# Mutating an antibody Fv against a DUF5655 domain-containing protein

The target is a DUF5655 domain-containing protein from Spirochaetia.

Target sequence: MDIQTFFASFPESYKIYLVVNEVIDALGPSVVQITTSQIRYTASHHFAYLWIPGRYQKGRVAPLVLSIPLPYVDATVEWKEVVEVSPKVFMHHKELWTSSDLDHRLVHILRSSYAQ

Starting Fv, with its heavy chain (HC) and light chain (LC) each numbered sequentially: VH: DVQLQESGPSLVKPSQTLSLTCSVTGDSSNSPRWSWIRKFPGNRLEYMGYVIADHLKFYNPSLKSRISITRDTSKNQYYLDLNSVTTEDTATYYCANGGLVYWGQGTLVTVSA VL: DIVLTQSPATLSVTPGNSVSLSCRASQSVSIGLHWYQQKSHESPRLLIKYASTLESGIPSRFRGRGRGTRFRLSINSVETEDFGMYFCQQRPGLPYTFGGGTKLEIK

Here is the predicted structure of the unmutated complex.
């Protein structure tokens, strides 16, 4: 699956994705894997995920969610949800309603995940 | 298919602010990340910083608080401000896209009294 | 800052011969090493991205290899338009840095 197909019915999500993708590109090299459900970024480990809530839910939902695994619970960003998905792996979910929701604090966390 | 052009003064006095504009045209001109790079006499290249969208910025720590990179999306223009310049800021200044694939032609800025 | 050390500083070559340029990083950059050519009075031109991926429009005589801290750019059968400066650049480490360059000149 390619990026165009993933976002075909979700043009608002695509606009936010372009900003997220440039931030991730600025971190350094990574491998991108795209399924019907998500985009996964991998460097030394899987460090970021993007997915579209509107693909599964009706009504007013965020255009895009950024999910970041960390070995700790971050308290500096206001997360939608933080889930311990395995021992010492905490998945942090952030709703992105606009590209402005990707701020310097969130980018710092993303860089921390990338560097793990 | 993206074209970038730097514009601004070629001569700036020490202690003044160097202000440059990058004008962007072509099919990929709305890319969210843009960079400034400079080349000193002696062929040393320095990455100065970037802006992503309007609000995500990185500045090389060597430039500390002297640098500001901003954009005007209505004009497809990106700006570099470098304050408190010295003769050591004499260089050719380039703007480039996020991937550093498309570069402007460069503009030589001389800092002297 | 990640230091990129290029060697040799100058390579003299007769057109038709092949050359290899070196770039060494002070710490691992994985495959985040890119190669640029810059001729006199021109802007840098991207040749190789991510260590080994040839940029669109670049002749196949250019080839990049490496991972981690050691990288090479090869030019098979150098042509007269290939003379100029070559820079490596890394992108995972902020600030991004460039090597000091290798001058490729006619022998």
């Amino acid at each position: 699956m390619d990026i165009q197909t993933f976002f075909a019915s979700f043009p608002e999500s695509y606009k936010i994705y372009l900003v997220v993708n440039e931030v991730i590109d600025a971190l350094g090299p990574s491998v991108v894997q795209i399924t019907t459900s998500q985009i996964r970024y991998t460097a030394s480990h899987h460090f970021a995920y993007l997915w579209i809530p509107g693909r599964y839910q009706k009504g007013r939902v965020a255009p895009l969610v950024l999910s970041i695994p960390l070995p700790y619970v971050d308290a500096t960003v206001e997360w939608k949800e933080v889930v311990e998905v395995s021992p010492k792996v905490f998945m942090h979910h952030k709703e992105l309603w606009t590209s402005s929701d990707l701020d310097h604090r969130l980018v710092h966390i993303l860089r921390s995940s990338y560097a793990q | 298919d993206v074209q970038l052009q730097e514009s601004g003064p070629s001569l700036v006095k020490p202690s003044q602010t160097l202000s440059l504009t990058c004008s962007v045209t072509g099919d990929s001109s709305n890319s969210p990340r843009w960079s400034w790079i400079r080349k000193f006499p002696g062929n040393r290249l320095e990455y100065m910083g970037y802006v992503i969208a309007d609000h995500l910025k990185f500045y090389n720590p060597s430039l500390k608080s002297r640098i500001s990179i901003t954009r005007d999306t209505s004009k497809n223009q990106y700006y570099l401000d470098l304050n408190s310049v010295t003769t050591e800021d004499t260089a050719t200044y380039y703007c480039a896209n996020g991937g550093l694939v498309y570069w402007g032609q460069g503009t030589l800025v001389t800092v002297s009294a | 800052d990640i230091v990129l050390t290029q060697s040799p500083a100058t390579l003299s070559v007769t057109p038709g011969n092949s050359v290899s340029l070196s770039c060494r990083a002070s710490q691992s950059v994985s495959i985040g090493l890119h190669w640029y050519q810059q001729k006199s009075h021109e802007s840098p031109r991207l040749l190789i991205k991510y260590a080994s991926t040839l940029e669109s429009g670049i002749p196949s005589r250019f080839r990049g290899r490496g991972r981690g801290t050691r990288f090479r750019l090869s030019i098979n059968s150098v042509e007269t338009e290939d003379f100029g400066m070559y820079f490596c650049q890394q992108r995972p480490g902020l600030p991004y840095t460039f090597g000091g360059g290798t001058k490729l000149e006619i022998k």

All structures and outcomes here are computed, not measured, and each effect comes from comparing the scores of predicted interfaces.

## 1. HC Y50L and LC S30P

The first variant combines HC Y50L with LC S30P and is inferior to the starting design by the score. HC Y50 rests against target A26, whereas leucine finds no lasting contact. LC S30 only grazes target P29, and proline gives up even that.

Elsewhere, hydrogen bonds disappear between LC Y50 and target D25 and between LC Y96 and the backbone of target A26. Gains such as a bond from the HC K57 backbone to target H104 apparently do not compensate. The HC tyrosine may help seat both chains, but either mutation could be responsible. The starting Fv remains the working design.

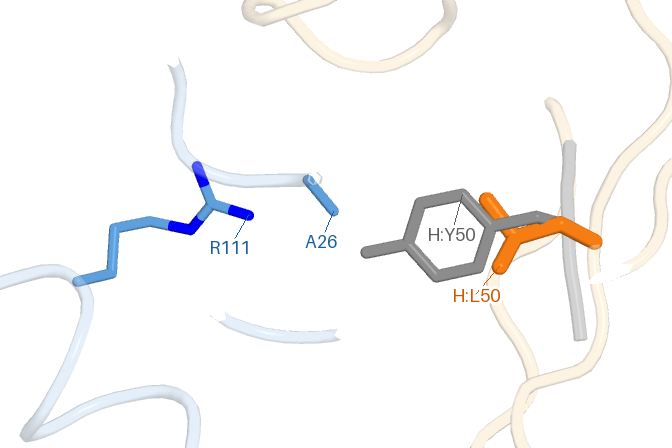
HC Y50L near target A26 and R111, with the old side chain in gray, the new one in orange and target residues in blue. Only one of the repeated predictions is pictured each time, with dashes for its possible hydrogen bonds; a bond that most other predictions lack is treated as absent in the text.

## 2. HC P32L and HC H55L

Together, HC P32L and HC H55L give a far inferior score. In the working design, HC P32 lies against target L18, V19 and E22. HC H55 hydrogen-bonds to the backbone of target S99 and L102, while its own backbone bonds to target H104.

The variant cannot be placed reliably on the target, so its contacts are unknown. A leucine side chain cannot reproduce the hydrogen bonds of histidine, which is a plausible cause, although this pair alone does not separate the mutations.

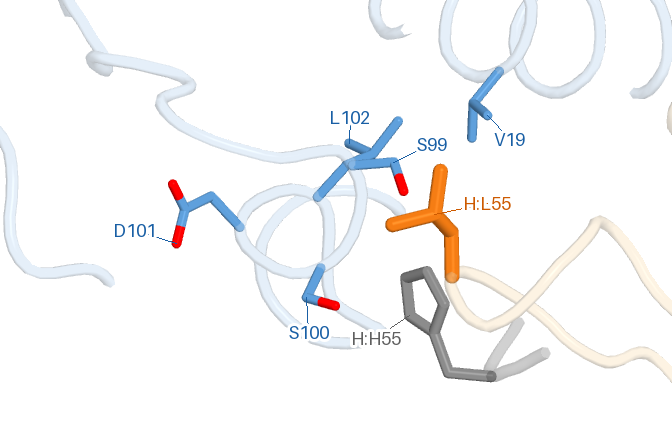
HC H55L, overlaid on the earlier design's pose, with target V19, S99, S100, D101 and L102.

## 3. HC R33S

HC R33S, made alone, is inferior by the score. The arginine forms salt bridges with target E22 and D25 and presses against E22 and A26 on the same helix. Serine keeps only the packing with target E22.

HC Y50 and LC Y96 also lose their contacts with target A26, and LC Y50 loses its bond to target D25, though LC P92 gains contact with target L27 and G28. A long, positive side chain appears to suit this acidic patch and may hold its neighbours in position. Arginine stays.

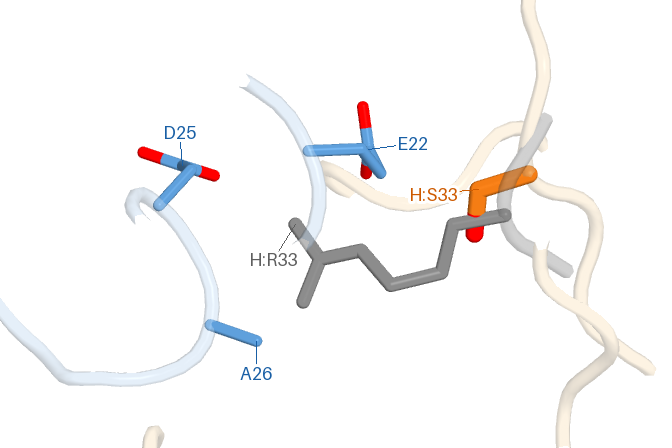
HC R33S beside target E22, D25 and A26.

## 4. HC L56A and LC G32L

With HC L56A and LC G32L, the score is far inferior to that of the working design. HC L56 nestles among target L102, D103, H104 and V107, while LC G32 just brushes target P29.

No trustworthy arrangement of the complex emerges for the variant. Alanine would remove much of the leucine's nonpolar surface, and leucine in place of glycine could crowd the target loop or alter the antibody's own. Either might account for the result, and neither mutation is kept.

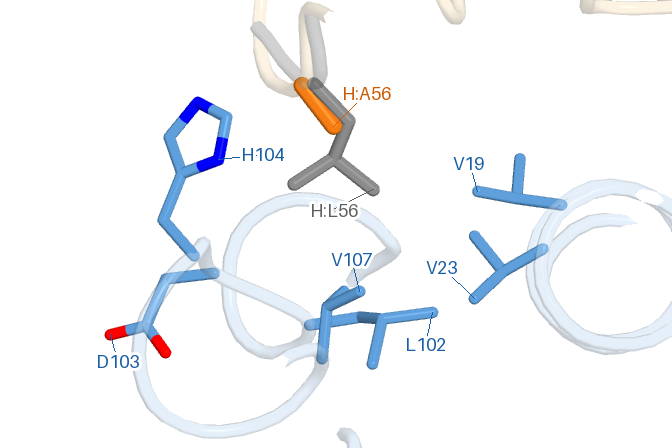
HC L56A, superimposed on the earlier design's pose, among target V19, V23, L102, D103, H104 and V107.

## 5. LC T53E and LC P92Y

Pairing LC T53E with LC P92Y yields a variant that is superior by the score. LC P92, in CDR-L3, contacts target P29. Tyrosine preserves that contact and also reaches target Y114. At LC position 53, neither threonine nor glutamate engages the target consistently.

An aromatic ring spanning a proline and a tyrosine is the likelier source of the gain, since both offer good surfaces for ring packing. An indirect contribution from LC T53E cannot be excluded. Both mutations enter the working design.

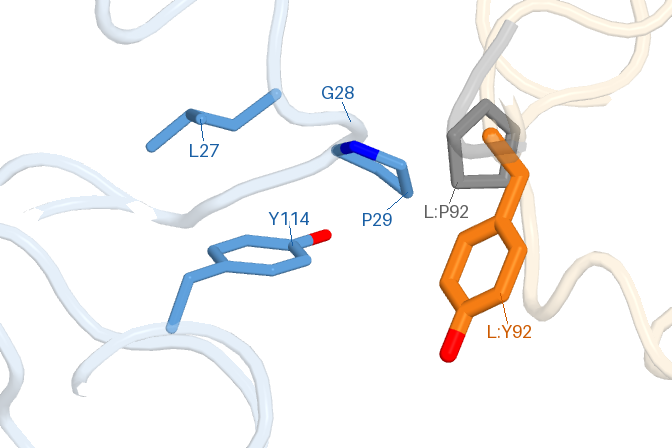
LC P92Y with target L27, G28, P29 and Y114.

## 6. HC P32L

On its own, HC P32L scores as superior to the working design and is carried forward. Leucine meets the same target residues as proline, L18, V19 and E22, and the adjacent HC R33 adds packing against target D25. The longer, more flexible side chain may cover this partly nonpolar helix face more closely.

The result also points to HC H55L as the likely problem in variant 2, with the caution that the LC has changed since then.

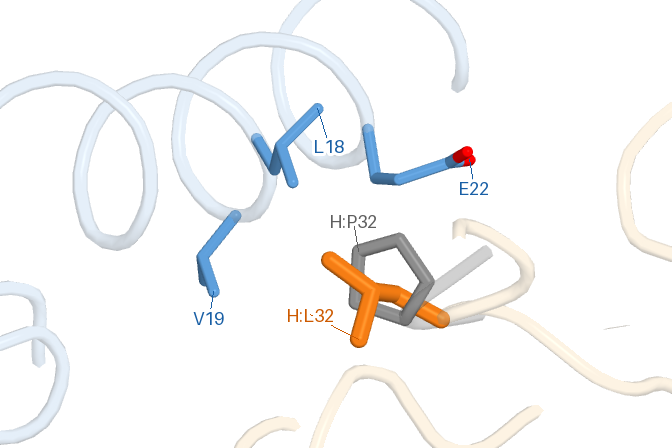
HC P32L against target L18, V19 and E22.

## 7. HC L56S and LC Y50W

The variant carrying HC L56S and LC Y50W is far inferior by the score. Beforehand, HC L56 fills the site formed by target L102, D103, H104 and V107, and LC Y50 leans on target P29. Afterwards, the predicted placement is too uncertain to interpret.

Small, polar serine is a poor substitute for leucine in nonpolar packing, and the outcome echoes variant 4. However, the bulkier tryptophan might also fit badly beside target P29.

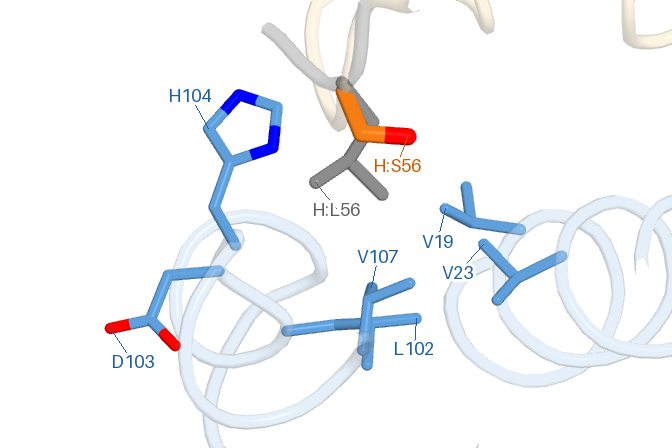
HC L56S, mapped onto the earlier design's pose, with target V19, V23, L102, D103, H104 and V107.

## 8. LC I31V and LC Y92W

Introducing LC I31V and LC Y92W leaves the score far inferior. Valine at LC 31 still touches target P29, and tryptophan at LC 92 touches target P29 and Y114, just as tyrosine does.

The contacts do not explain this large drop. Conservative substitutions can keep the same partners and still score very differently. The working design is unchanged.

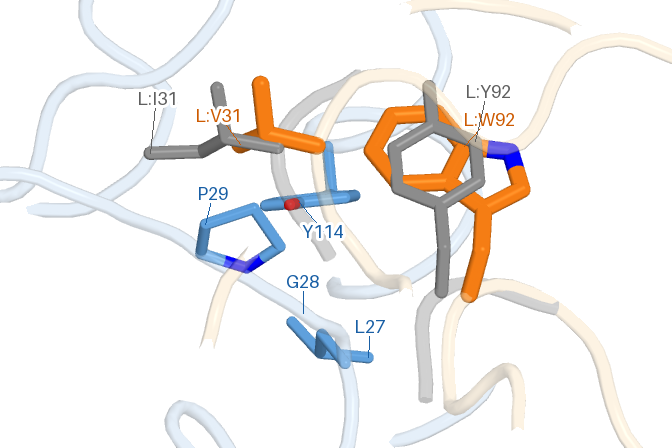
LC Y92W and LC I31V around target L27, G28, P29 and Y114.

## 9. LC I31L and LC Y92Q

At the same positions, LC I31L and LC Y92Q prove inferior by the score. Leucine only skims target P29, where isoleucine sits against it. Glutamine keeps target P29 but no longer reaches Y114, and nearby LC L94 loses its packing against target R111.

Thinner packing on this part of the target is a reasonable explanation, though the cost cannot be divided between the mutations. Taken with variant 8, it suggests that exact shape matters here, beyond being nonpolar or aromatic. LC I31 and LC Y92 stay.

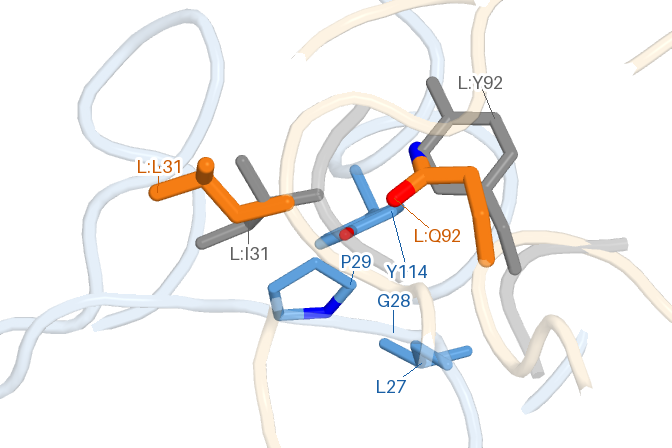
LC Y92Q and LC I31L around target L27, G28, P29 and Y114.

## 10. HC K57P and LC P95H

HC K57P with LC P95H scores about level with the working design. HC K57 makes only glancing contact with target H104, while proline lies against it and forms a backbone hydrogen bond to it. At LC 95, neither proline nor histidine has a stable target partner.

HC F58 gains packing with target H104 and V107, and the backbones of LC G93 and target L27 become hydrogen-bonded. In exchange, HC R33 loses its packing with target D25, and the HC H55 backbone loses its bond to target H104. Gains and losses may roughly cancel, and the pair is not adopted.

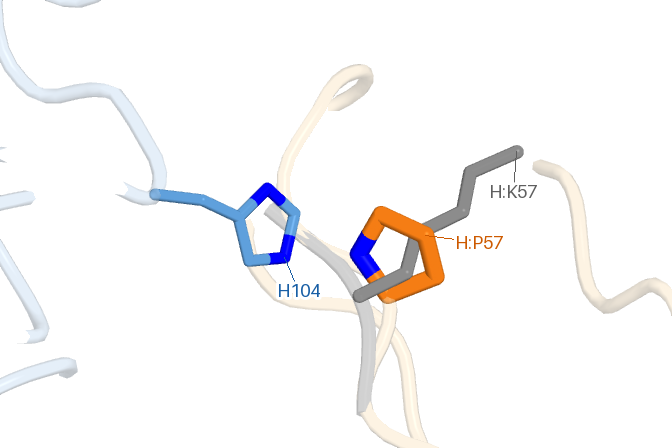
HC K57P next to target H104.

## 11. HC L56N and LC Y50W

Combining HC L56N with LC Y50W produces a far inferior score. The prediction settles on no dependable complex, so it cannot show what replaces the contacts of HC L56 with target L102, D103, H104 and V107, or of LC Y50 with target P29.

Asparagine is close to leucine in size but polar. Alanine, serine and asparagine at HC 56 have now all accompanied large drops, suggesting a need for nonpolar bulk. Each comes with another mutation, however, and LC Y50W could explain both this result and variant 7.

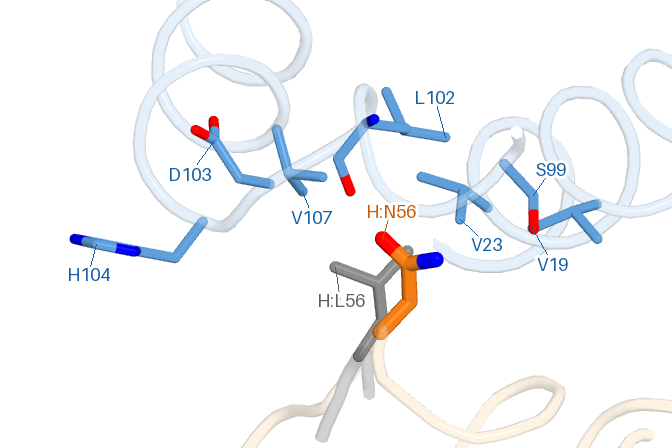
HC L56N among target V19, V23, S99, L102, D103, H104 and V107.

## 12. HC K57P and LC P95E

HC K57P with LC P95E is superior to the working design by the score. Where LC P95 has no persistent contact, glutamate forms a salt bridge with target R111. The LC G93 backbone also gains hydrogen bonds to target R111 and to the backbone of target L27.

The HC behaves much as in variant 10. Its new proline packs against target H104 and bonds to it through the backbone, and HC F58 gains contact with target V107. The same HC R33 and HC H55 contacts are lost.

This variant differs from variant 10 only at LC 95, so its advantage over that one belongs to glutamate, probably through charge pairing. Whether HC K57P is also needed is untested. Both mutations join the working design.

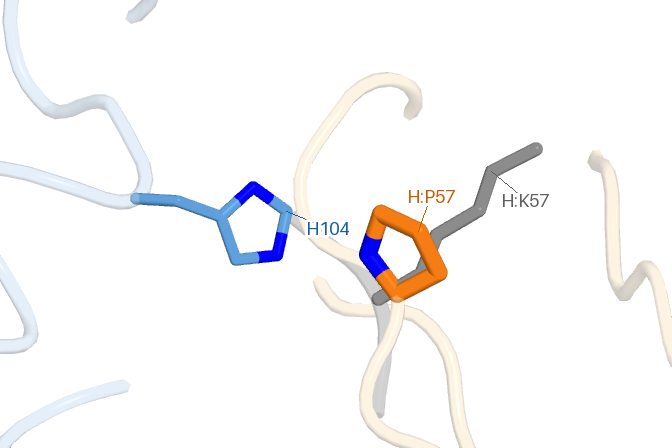
HC K57P alongside target H104.

## 13. HC F58H and LC R91Q

Mutations HC F58H and LC R91Q make the variant far inferior by the score. HC F58 covers target H104 and V107, whereas LC R91 sits at the very edge of target L27 and G28. The variant has no reliable predicted position on the target.

Histidine is more polar than phenylalanine and may suit the valine surface less well. Alternatively, LC R91 may support the shape of CDR-L3 despite its slight target contact. Both original residues are retained.

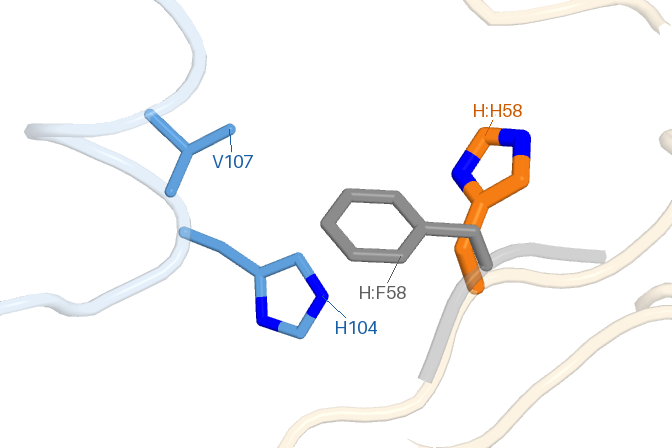
HC F58H, overlaid on the earlier design's pose, with target H104 and V107.

## 14. LC G93Y and LC E95D

When LC G93Y accompanies LC E95D, the score is far inferior. The hydrogen bonds from the LC G93 backbone to target L27 and R111 vanish, leaving tyrosine in marginal contact with target R111. Aspartate fails to keep the salt bridge to that arginine. In addition, LC L94 comes away from target A26 and L27, and HC L56 from target H104.

Glycine may permit a backbone shape that tyrosine resists, and aspartate may be too short despite having the same charge as glutamate. These effects are not separated, and the pair is dropped.

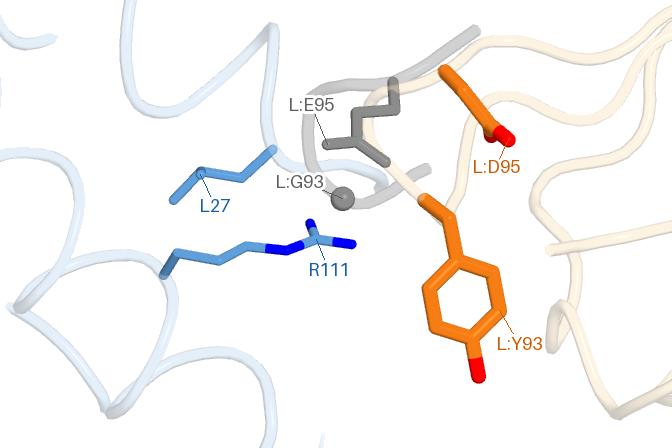
LC G93Y and LC E95D with target L27 and R111.

## 15. LC S30M and LC Y50L

LC S30M plus LC Y50L comes out inferior by the score. Serine's faint contact with target P29 gives way to methionine packing against target A43. Leucine at LC 50 still meets target P29 but lacks the hydroxyl with which tyrosine bonds to target D25. LC Y92 also loses its packing with target P29.

The added peripheral contact seems insufficient to offset these losses, and neither mutation is carried forward.

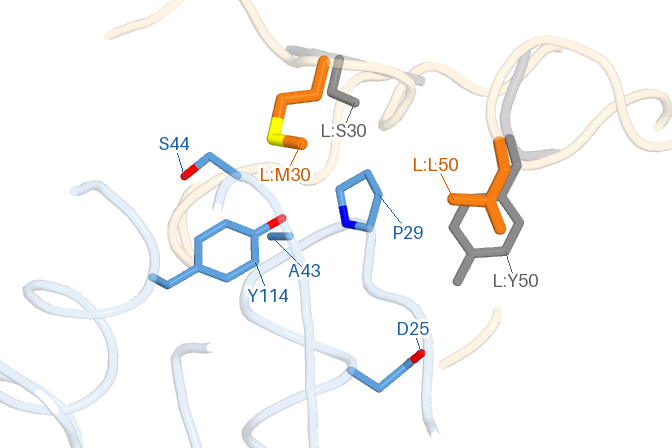
LC Y50L and LC S30M with target D25, P29, A43, S44 and Y114.

## The final design

The best design overall is variant 12, which carries HC P32L and K57P together with LC T53E, P92Y and P95E. It is far superior to the starting Fv by the score, and its interface is predicted with confidence.

Final sequence: VH: DVQLQESGPSLVKPSQTLSLTCSVTGDSSNSLRWSWIRKFPGNRLEYMGYVIADHLPFYNPSLKSRISITRDTSKNQYYLDLNSVTTEDTATYYCANGGLVYWGQGTLVTVSA VL: DIVLTQSPATLSVTPGNSVSLSCRASQSVSIGLHWYQQKSHESPRLLIKYASELESGIPSRFRGRGRGTRFRLSINSVETEDFGMYFCQQRYGLEYTFGGGTKLEIK

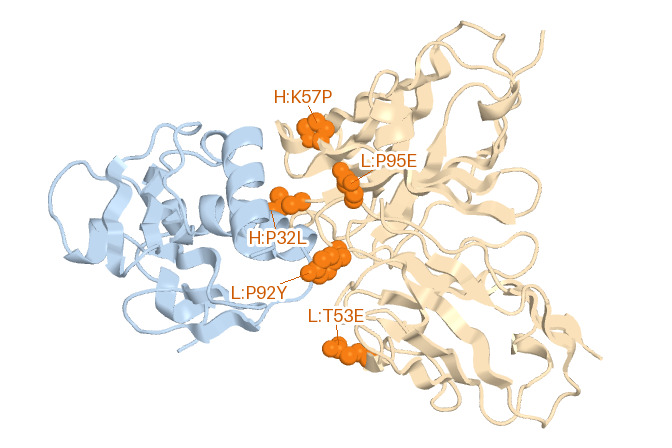
The whole final complex, with the target in pale blue, the binder in pale orange and side chains that differ from the start as orange spheres.

## What this target wants from a binder

Along the target helix from L18 to A26, the predictions favor nonpolar packing beside a positive charge. Leucine is preferred to proline at HC 32, and arginine to serine at HC 33, opposite target E22 and D25. Both preferences rest on single mutations. Tyrosines at HC 50, LC 50 and LC 96 add packing and hydrogen bonds around target D25 and A26.

From target S99 to V107, the favored CDR-H2 offers a hydrogen-bonding histidine at HC 55 and substantial nonpolar side chains at HC L56 and F58. This evidence comes from paired mutations and is less certain for each position.

Around target L27, P29, R111 and Y114, the predictions favor isoleucine at LC 31, tyrosine at LC 92, glycine at LC 93 and a glutamate at LC 95 that can reach the target arginine.

They argue against shrinking the nonpolar CDR-H2 residues or making them polar, removing hydrogen-bonding groups or salt bridges, and putting bulk in place of LC G32 or G93. Even mild-looking exchanges call for care: every variant with tryptophan at LC 50 or LC 92, or aspartate at LC 95, is far inferior by the score, although none of these is tested alone.